Biochemist: The target is a VOC family protein from Actinomycetota.

Target sequence: MSHTHSTGQRTKSTAALSMVNIDSADPARLARFYAAAFGWEVTYSDENYGMVEGDGIKIGFGKIEGFRPAQWPDEAGTKRFHLDLQVDDLDEAAESLCAIGASQPEFQPGAGRWRVLLDPDGQPFCLSPRPEATS

Starting minibinder: GSAEEVESLSKTEMLYRVWRIVNKALEEGIEDSEEIERRVAKELGGNKKALRIAKLNLKAYFEGPPFAIDFVYLALAQ

The two are predicted to dock like this:
């Protein structure tokens, strides 16, 4: 009857990533920002917590009293994690994201190759061009 | 700037001075790291901290965002 399907199978993992959580001064606002940025759904939102889901990924935002984002440039070395976003065009994406609540700081170590923006809580994240598709 | 003026710059002032030199060269289409480092050395009197920051800025520029965001911490952490 049966034969093995084991050829080419990946090793079973110990864990599955369920979500990433990001500290926030205003979780509901930050959830709306990222949902709009990604075309995702806000799946939970209140004063203390927000969550967005799309593309098999969950991102949560938890309120921190007295939240202060990492500075940019991050002189104190307080940045821990950040998001990297792929976009089709750096200038168009930066313009669109700033229209919905991001801002673009002056200090840009990536020059024309990649871009740093600040989210509505002032947290830095990065834009990079999508890799060019092979025709 | 004179060597005395460069030595008196705060860490933040040094970072912005180096970044403006590097960024200007990149905007002109210059991507030769040694040439850009020479510009930084010329404008900032060969200051060793400035050269270290320039090398890190160029590494961040070429290697992309994950390393790039952390380079400021490394440059300023003594």

The structures and binding effects discussed here may be plausible, but all are computed rather than measured.

What does N57H do to the binder?

Structural biologist: Predicted binding is weaker. Binder Asn57, in helix 4, hydrogen-bonds to the backbone of target Pro109. Histidine may not reproduce that bond, but the candidate cannot be placed reliably enough to tell. The starting design remains the reference.

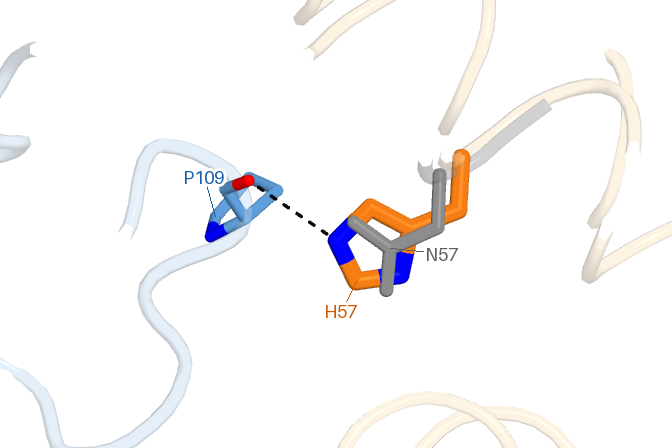
N57H beside target Pro109, with the old side chain gray, the new one orange and target residues blue. Throughout, dashed lines are the polar contacts of just the one model drawn; the text follows the consensus of the predictions, so the two can differ.

Biochemist: What about L15F+I69K?

Structural biologist: A large predicted loss. Binder Leu15, in helix 2, rests against target Pro73 and Phe107, while Ile69, in helix 5, meets target Trp72, Lys79, His82 and Cys126. A positive charge near Lys79 could be costly, but the candidate's placement is uncertain and either change could be responsible.

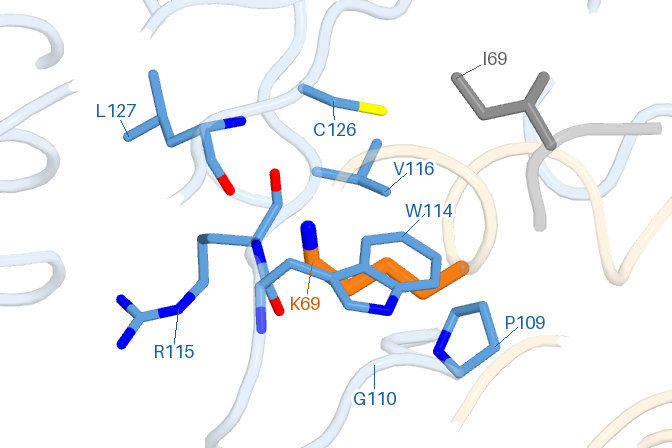
I69K laid onto the reference pose, near target Trp114, Val116 and Cys126.

Biochemist: And T12R?

Structural biologist: It is predicted to be advantageous and becomes the reference. Binder Thr12, in helix 2, hydrogen-bonds to target Glu75. Arginine still touches Glu75, but also lies against target Pro73 and bonds to its backbone. Its longer reach probably suits this loop, although binder Tyr73 loses contact with target Ala76.

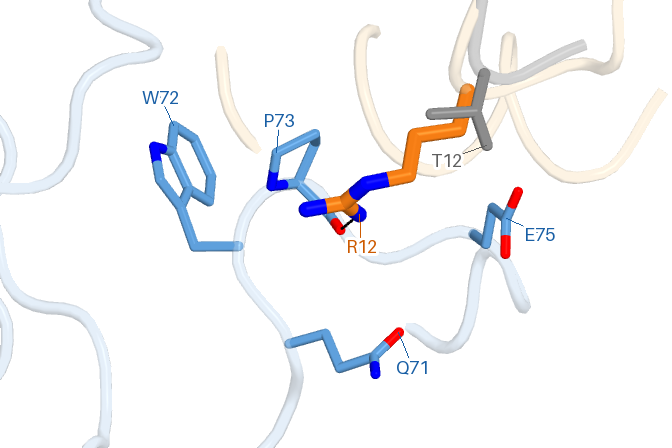
T12R with target Gln71, Trp72, Pro73 and Glu75.

Biochemist: How does N57M fare?

Structural biologist: Predicted binding is much stronger, so Met57 joins Arg12 in the reference. The binder trades its hydrogen bond to target Pro109 for packing against Pro109 and Phe107. A flexible, nonpolar chain seems to fit these rings better than asparagine or histidine. Binder Val72 also gains target Pro109, and binder Tyr73 gains target Thr78.

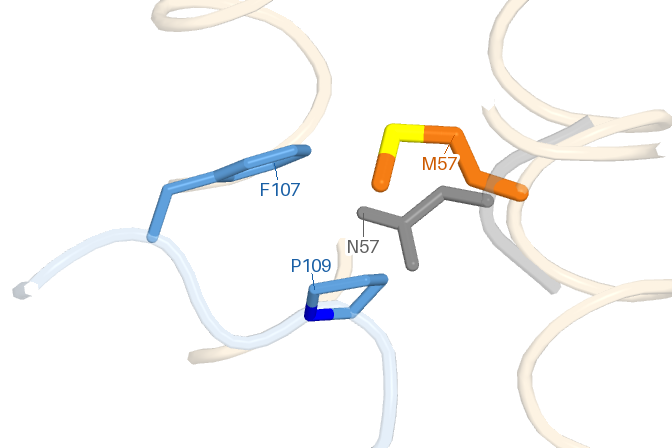
N57M with target Phe107 and Pro109.

Biochemist: What happens with K11R+V72L?

Structural biologist: The pair is predicted to be very damaging. Binder Lys11, in helix 2, has no lasting contact, and arginine only grazes target Glu75. Binder Val72, in helix 5, nestles against target Trp72, Phe107 and Pro109, whereas leucine merely brushes Phe107. That casts suspicion on leucine without isolating it.

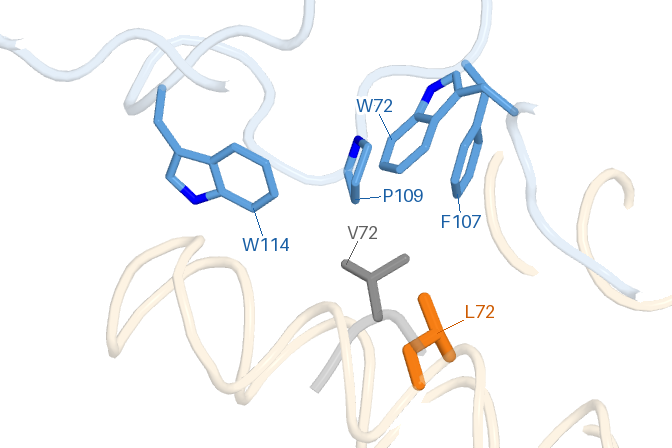
V72L with target Trp72, Phe107, Pro109 and Trp114.

Biochemist: And K11R alone?

Structural biologist: Predicted binding is essentially unchanged, and the reference keeps Lys11. Arginine adds a contact with target Glu75 to no evident benefit. This points to V72L as the source of the previous loss.

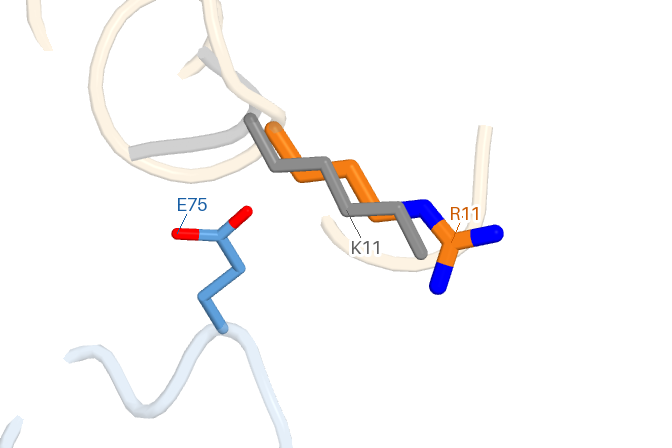
K11R beside target Glu75.

Biochemist: What does R12I do?

Structural biologist: It brings a large predicted loss. Isoleucine still touches target Pro73 and Glu75, but cannot make arginine's hydrogen bond, and binder Met57 loses target Pro109. Threonine and arginine both bond to this loop, which suggests that packing alone is insufficient here.

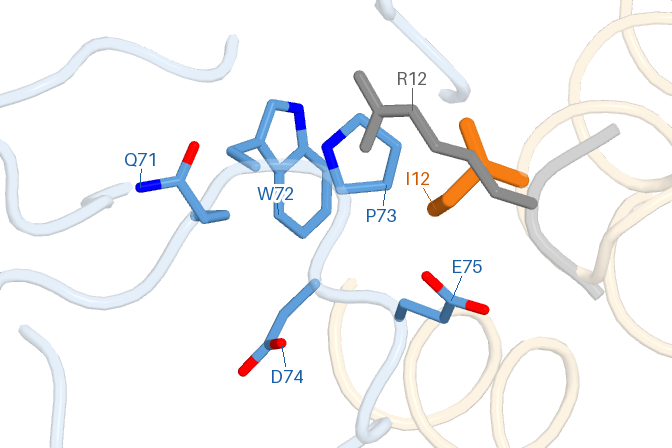
R12I with target Pro73, Asp74 and Glu75.

Biochemist: How about K11R+F71Y?

Structural biologist: The pair is predicted to be tolerated, with no gain, so neither change is kept. Binder Arg11 skims target Glu75. At binder position 71, in helix 5, neither ring holds a persistent contact with the target.

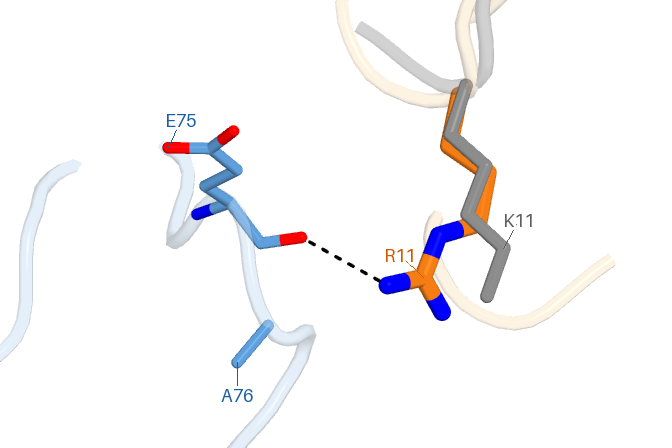
K11R with target Glu75 and Ala76.

Biochemist: What does V72L do by itself?

Structural biologist: Predicted binding is much weaker. Leucine retains target Phe107 and Pro109 but loses Trp72, and the salt bridge from binder Asp70 to target Lys79 disappears. In this reference, the longer side chain may disturb how helix 5 sits.

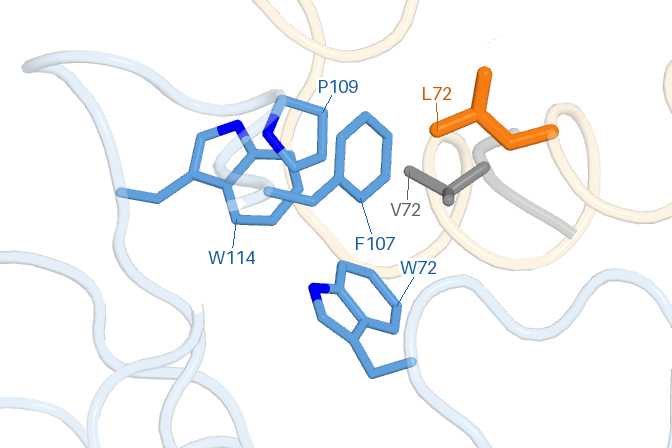
V72L among target Trp72, Phe107, Pro109 and Trp114.

Biochemist: And Y61D+P65Y?

Structural biologist: That candidate is predicted to be severely damaging to binding. Binder Tyr61, in helix 4, covers target Gly110, Ala111 and Arg113, and its backbone bonds to Arg113. Pro65, in the following binder loop, meets target Asp84, Trp114 and Ser128. Aspartate removes a broad ring, while tyrosine replaces a compact, rigid residue. Either could hurt, and no dependable complex emerges to distinguish them.

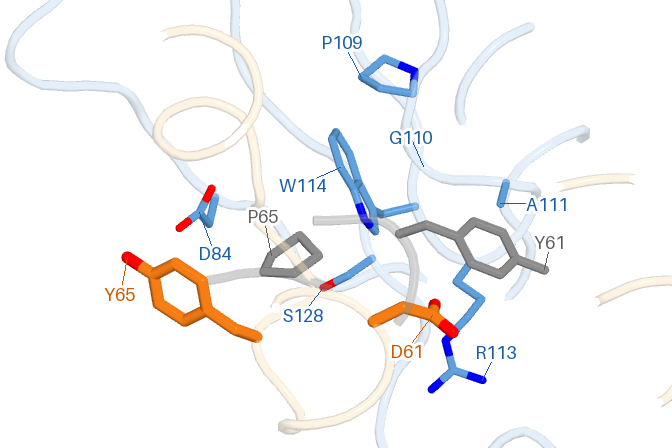
Y61D+P65Y with target Asp84, Gly110, Ala111, Arg113, Trp114 and Ser128.

Biochemist: What comes of Y73W?

Structural biologist: A large predicted loss. Binder Tyr73, in helix 5, lies against target Trp72, Gly77, Thr78 and Lys79. Tryptophan keeps Trp72 but otherwise turns to target Pro73, Asp74 and Phe107, while binder Ile69 loses target His82. The bigger ring may not fit the tyrosine's site.

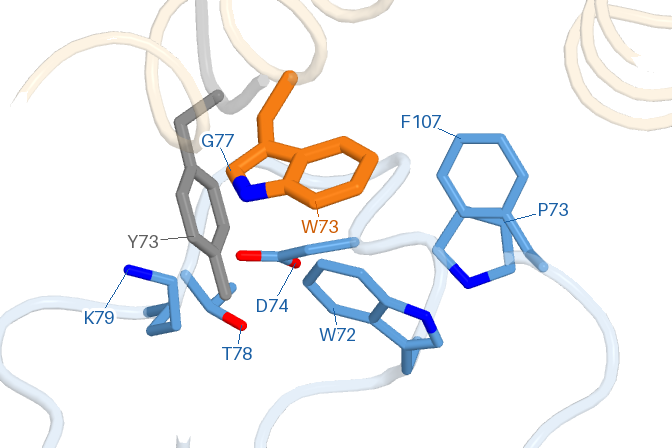
Y73W with target Trp72, Pro73, Asp74, Gly77, Lys79 and Phe107.

Biochemist: And Y73F?

Structural biologist: Predicted binding is again much weaker. Phenylalanine keeps target Trp72 and Lys79 and adds Asp74, but gives up Gly77 and Thr78. Only the hydroxyl is removed, so it may help position the ring along this loop, though no hydrogen bond from it appears.

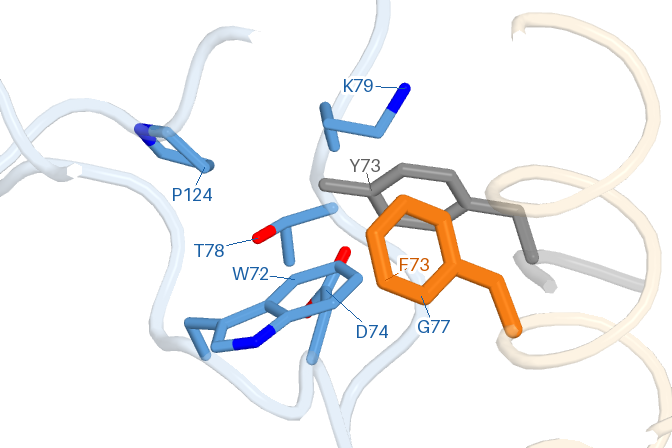
Y73F with target Trp72, Asp74, Gly77, Thr78 and Lys79.

Biochemist: What about Y73M?

Structural biologist: It is predicted to be highly damaging. Methionine exchanges the tyrosine's partners for target Phe107, the binder shifts, and binder Ala68 leaves target Trp114. Together, these replacements suggest that both ring size and hydroxyl matter.

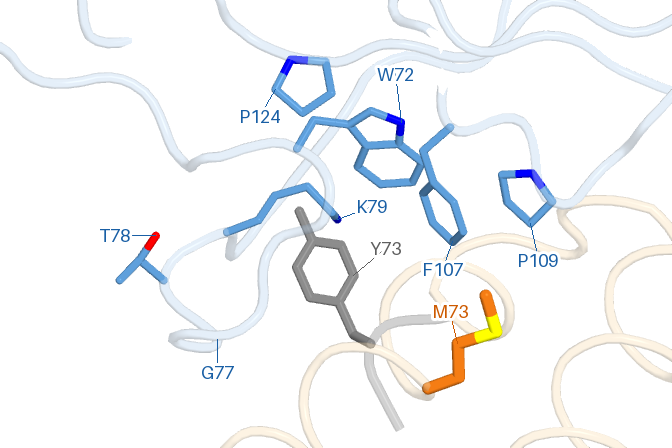
Y73M with target Trp72, Gly77, Thr78, Lys79 and Phe107.

Biochemist: How does G64N turn out?

Structural biologist: The predicted loss is large. Gly64, in the binder loop, lightly touches target Trp114, and asparagine adds only a glancing contact with target Arg113. Binder Ala60 loses its backbone hydrogen bond to Trp114, and binder Tyr61 loses target Gly110. Glycine may permit a turn that aligns these neighbors.

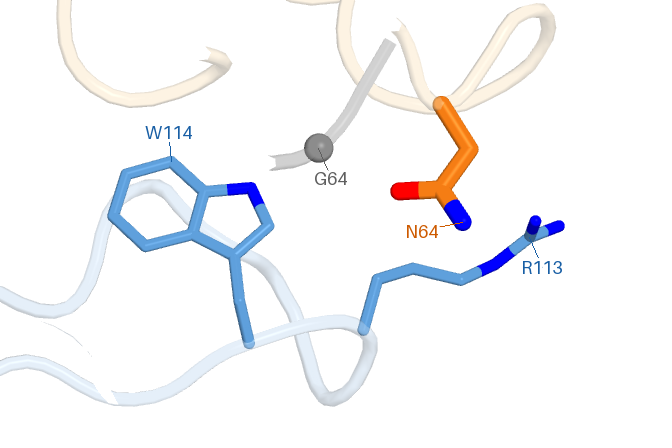
G64N beside target Arg113 and Trp114.

Biochemist: What is the effect of V72I?

Structural biologist: Predicted binding stays about level, and the reference keeps valine. Isoleucine preserves the contacts with target Trp72, Phe107 and Pro109, perhaps because it also branches next to the backbone. Binder Arg20 loses its salt bridge to target Glu106, and binder Met57 loses target Pro109, so neither contact looks essential.

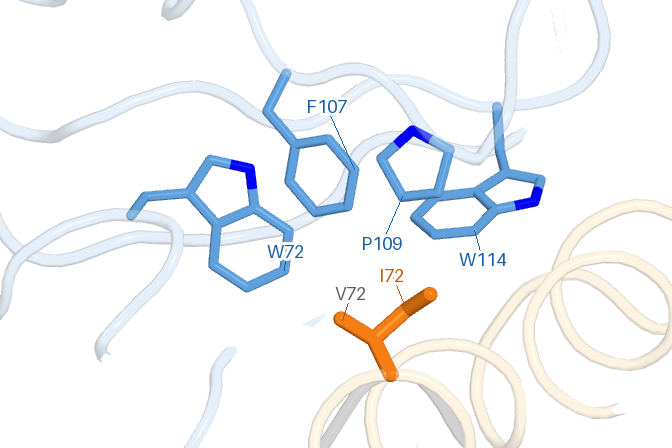
V72I with target Trp72, Phe107, Pro109 and Trp114.

Biochemist: And I69A+D70N?

Structural biologist: Predicted binding is weaker. Alanine gives up isoleucine's packing against target Trp72, Lys79, His82 and Cys126, making only a backbone hydrogen bond to Lys79. Asparagine removes the binder's salt bridge to that same lysine. Both losses could contribute, and their shares cannot be separated.

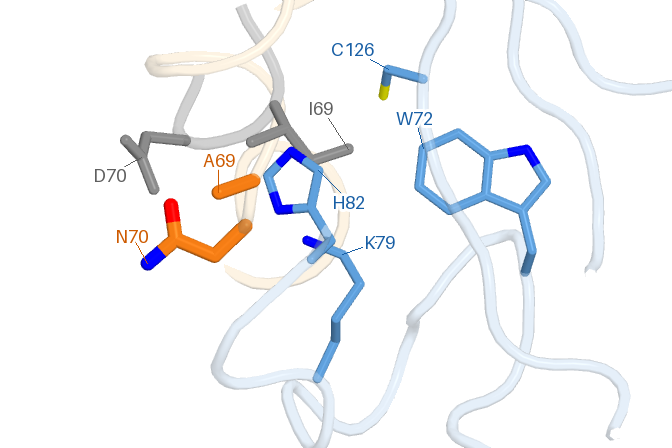
I69A+D70N with target Trp72, Lys79, His82 and Cys126.

Biochemist: What about F71Y+V72L?

Structural biologist: This is a predicted gain, and both changes enter the reference. Binder Tyr71, like the phenylalanine, has no stable target contact. Leu72 keeps target Trp72 and Pro109 but loses Phe107. Elsewhere, binder Pro65, Ile69 and Leu76 gain target Cys126, Trp114 and Glu75 respectively, while other contacts lapse, including binder Arg12 against Glu75.

V72L alone is predicted to be very damaging, and F71Y is neutral alongside K11R, so the changes appear to depend on each other. Tyrosine might let helix 5 settle in a way that accommodates leucine, but the contacts do not show how.

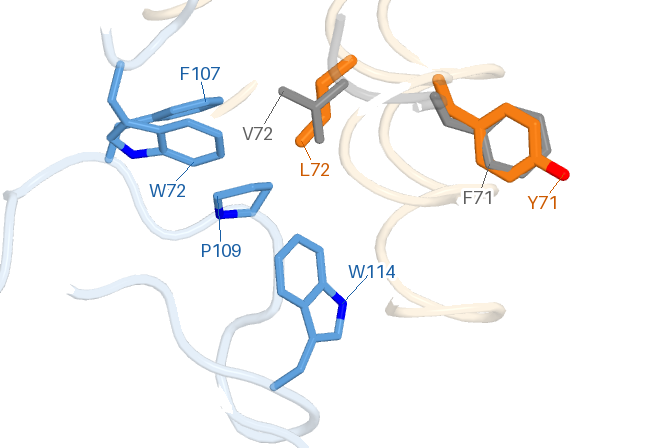
F71Y+V72L with target Trp72, Phe107, Pro109 and Trp114.

Biochemist: What does A68P do?

Structural biologist: Predicted binding is far weaker, so alanine stays. Binder Ala68, in helix 5, sits against target Trp114. Proline could distort the backbone or crowd that ring, though the candidate has no trustworthy placement to confirm either idea.

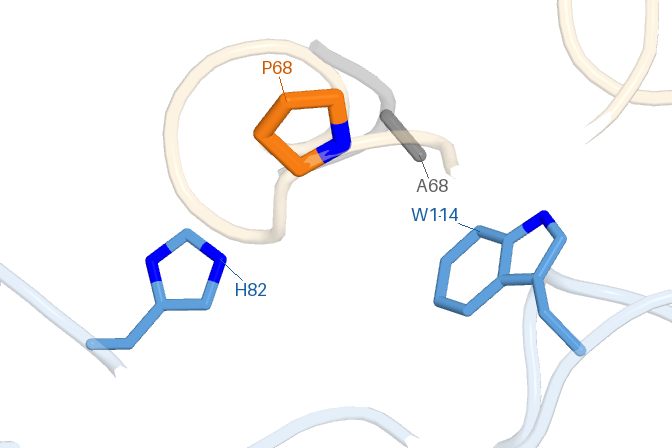
A68P with target His82 and Trp114.

Biochemist: Which design is best overall?

Structural biologist: The one carrying T12R+N57M+F71Y+V72L. Its predicted binding is much stronger than the starting design's, and its interface is modelled with confidence.

Final sequence: GSAEEVESLSKREMLYRVWRIVNKALEEGIEDSEEIERRVAKELGGNKKALRIAKLMLKAYFEGPPFAIDYLYLALAQ

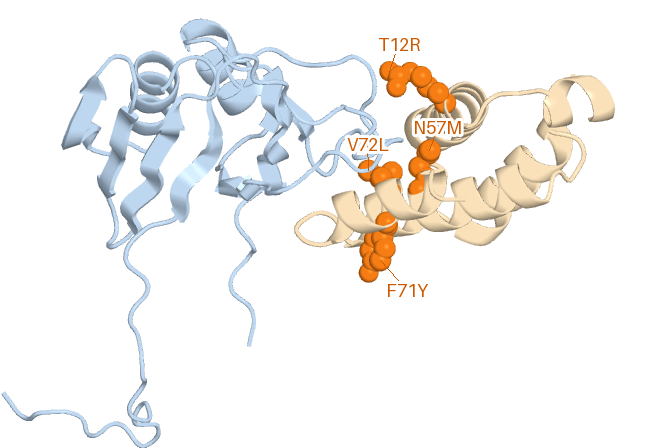
The final complex, with the target pale blue, the binder pale orange and side chains that differ from the start as orange spheres.

Biochemist: What does this target want from a binder?

Structural biologist: The predictions favor nonpolar packing against the target's loop prolines and aromatic rings, supported by polar contacts. In binder helix 2, Leu15 and Tyr16 cover target Pro73 and Phe107, and Trp19 lies along target Glu106 to Gln108. Binder position 12 favors a side chain capable of hydrogen bonding, with arginine the best tried, although it retains only packing against Pro73 in the final complex.

In helix 4, flexible, nonpolar Met57 against target Phe107 gives the clearest predicted gain. Binder Tyr61 supplies a ring, and the backbone from Ala60 to Phe62 bonds to target Arg113 and Trp114. Nearby, the predictions favor keeping the binder's compact Gly64, Pro65 and Ala68.

Helix 5 does best with bulky, nonpolar Ile69, acidic Asp70 facing target Lys79, and tyrosine at 73. Binder position 72 accepts valine or isoleucine beside Phe71, while leucine is favored only with Tyr71.

The predictions argue against isoleucine at binder position 12, histidine at 57, asparagine at 64, proline at 68, and tryptophan, phenylalanine or methionine at 73. The replacements at 15, 61, 65, 69 and 70 also look unfavorable, but that evidence comes only from paired changes.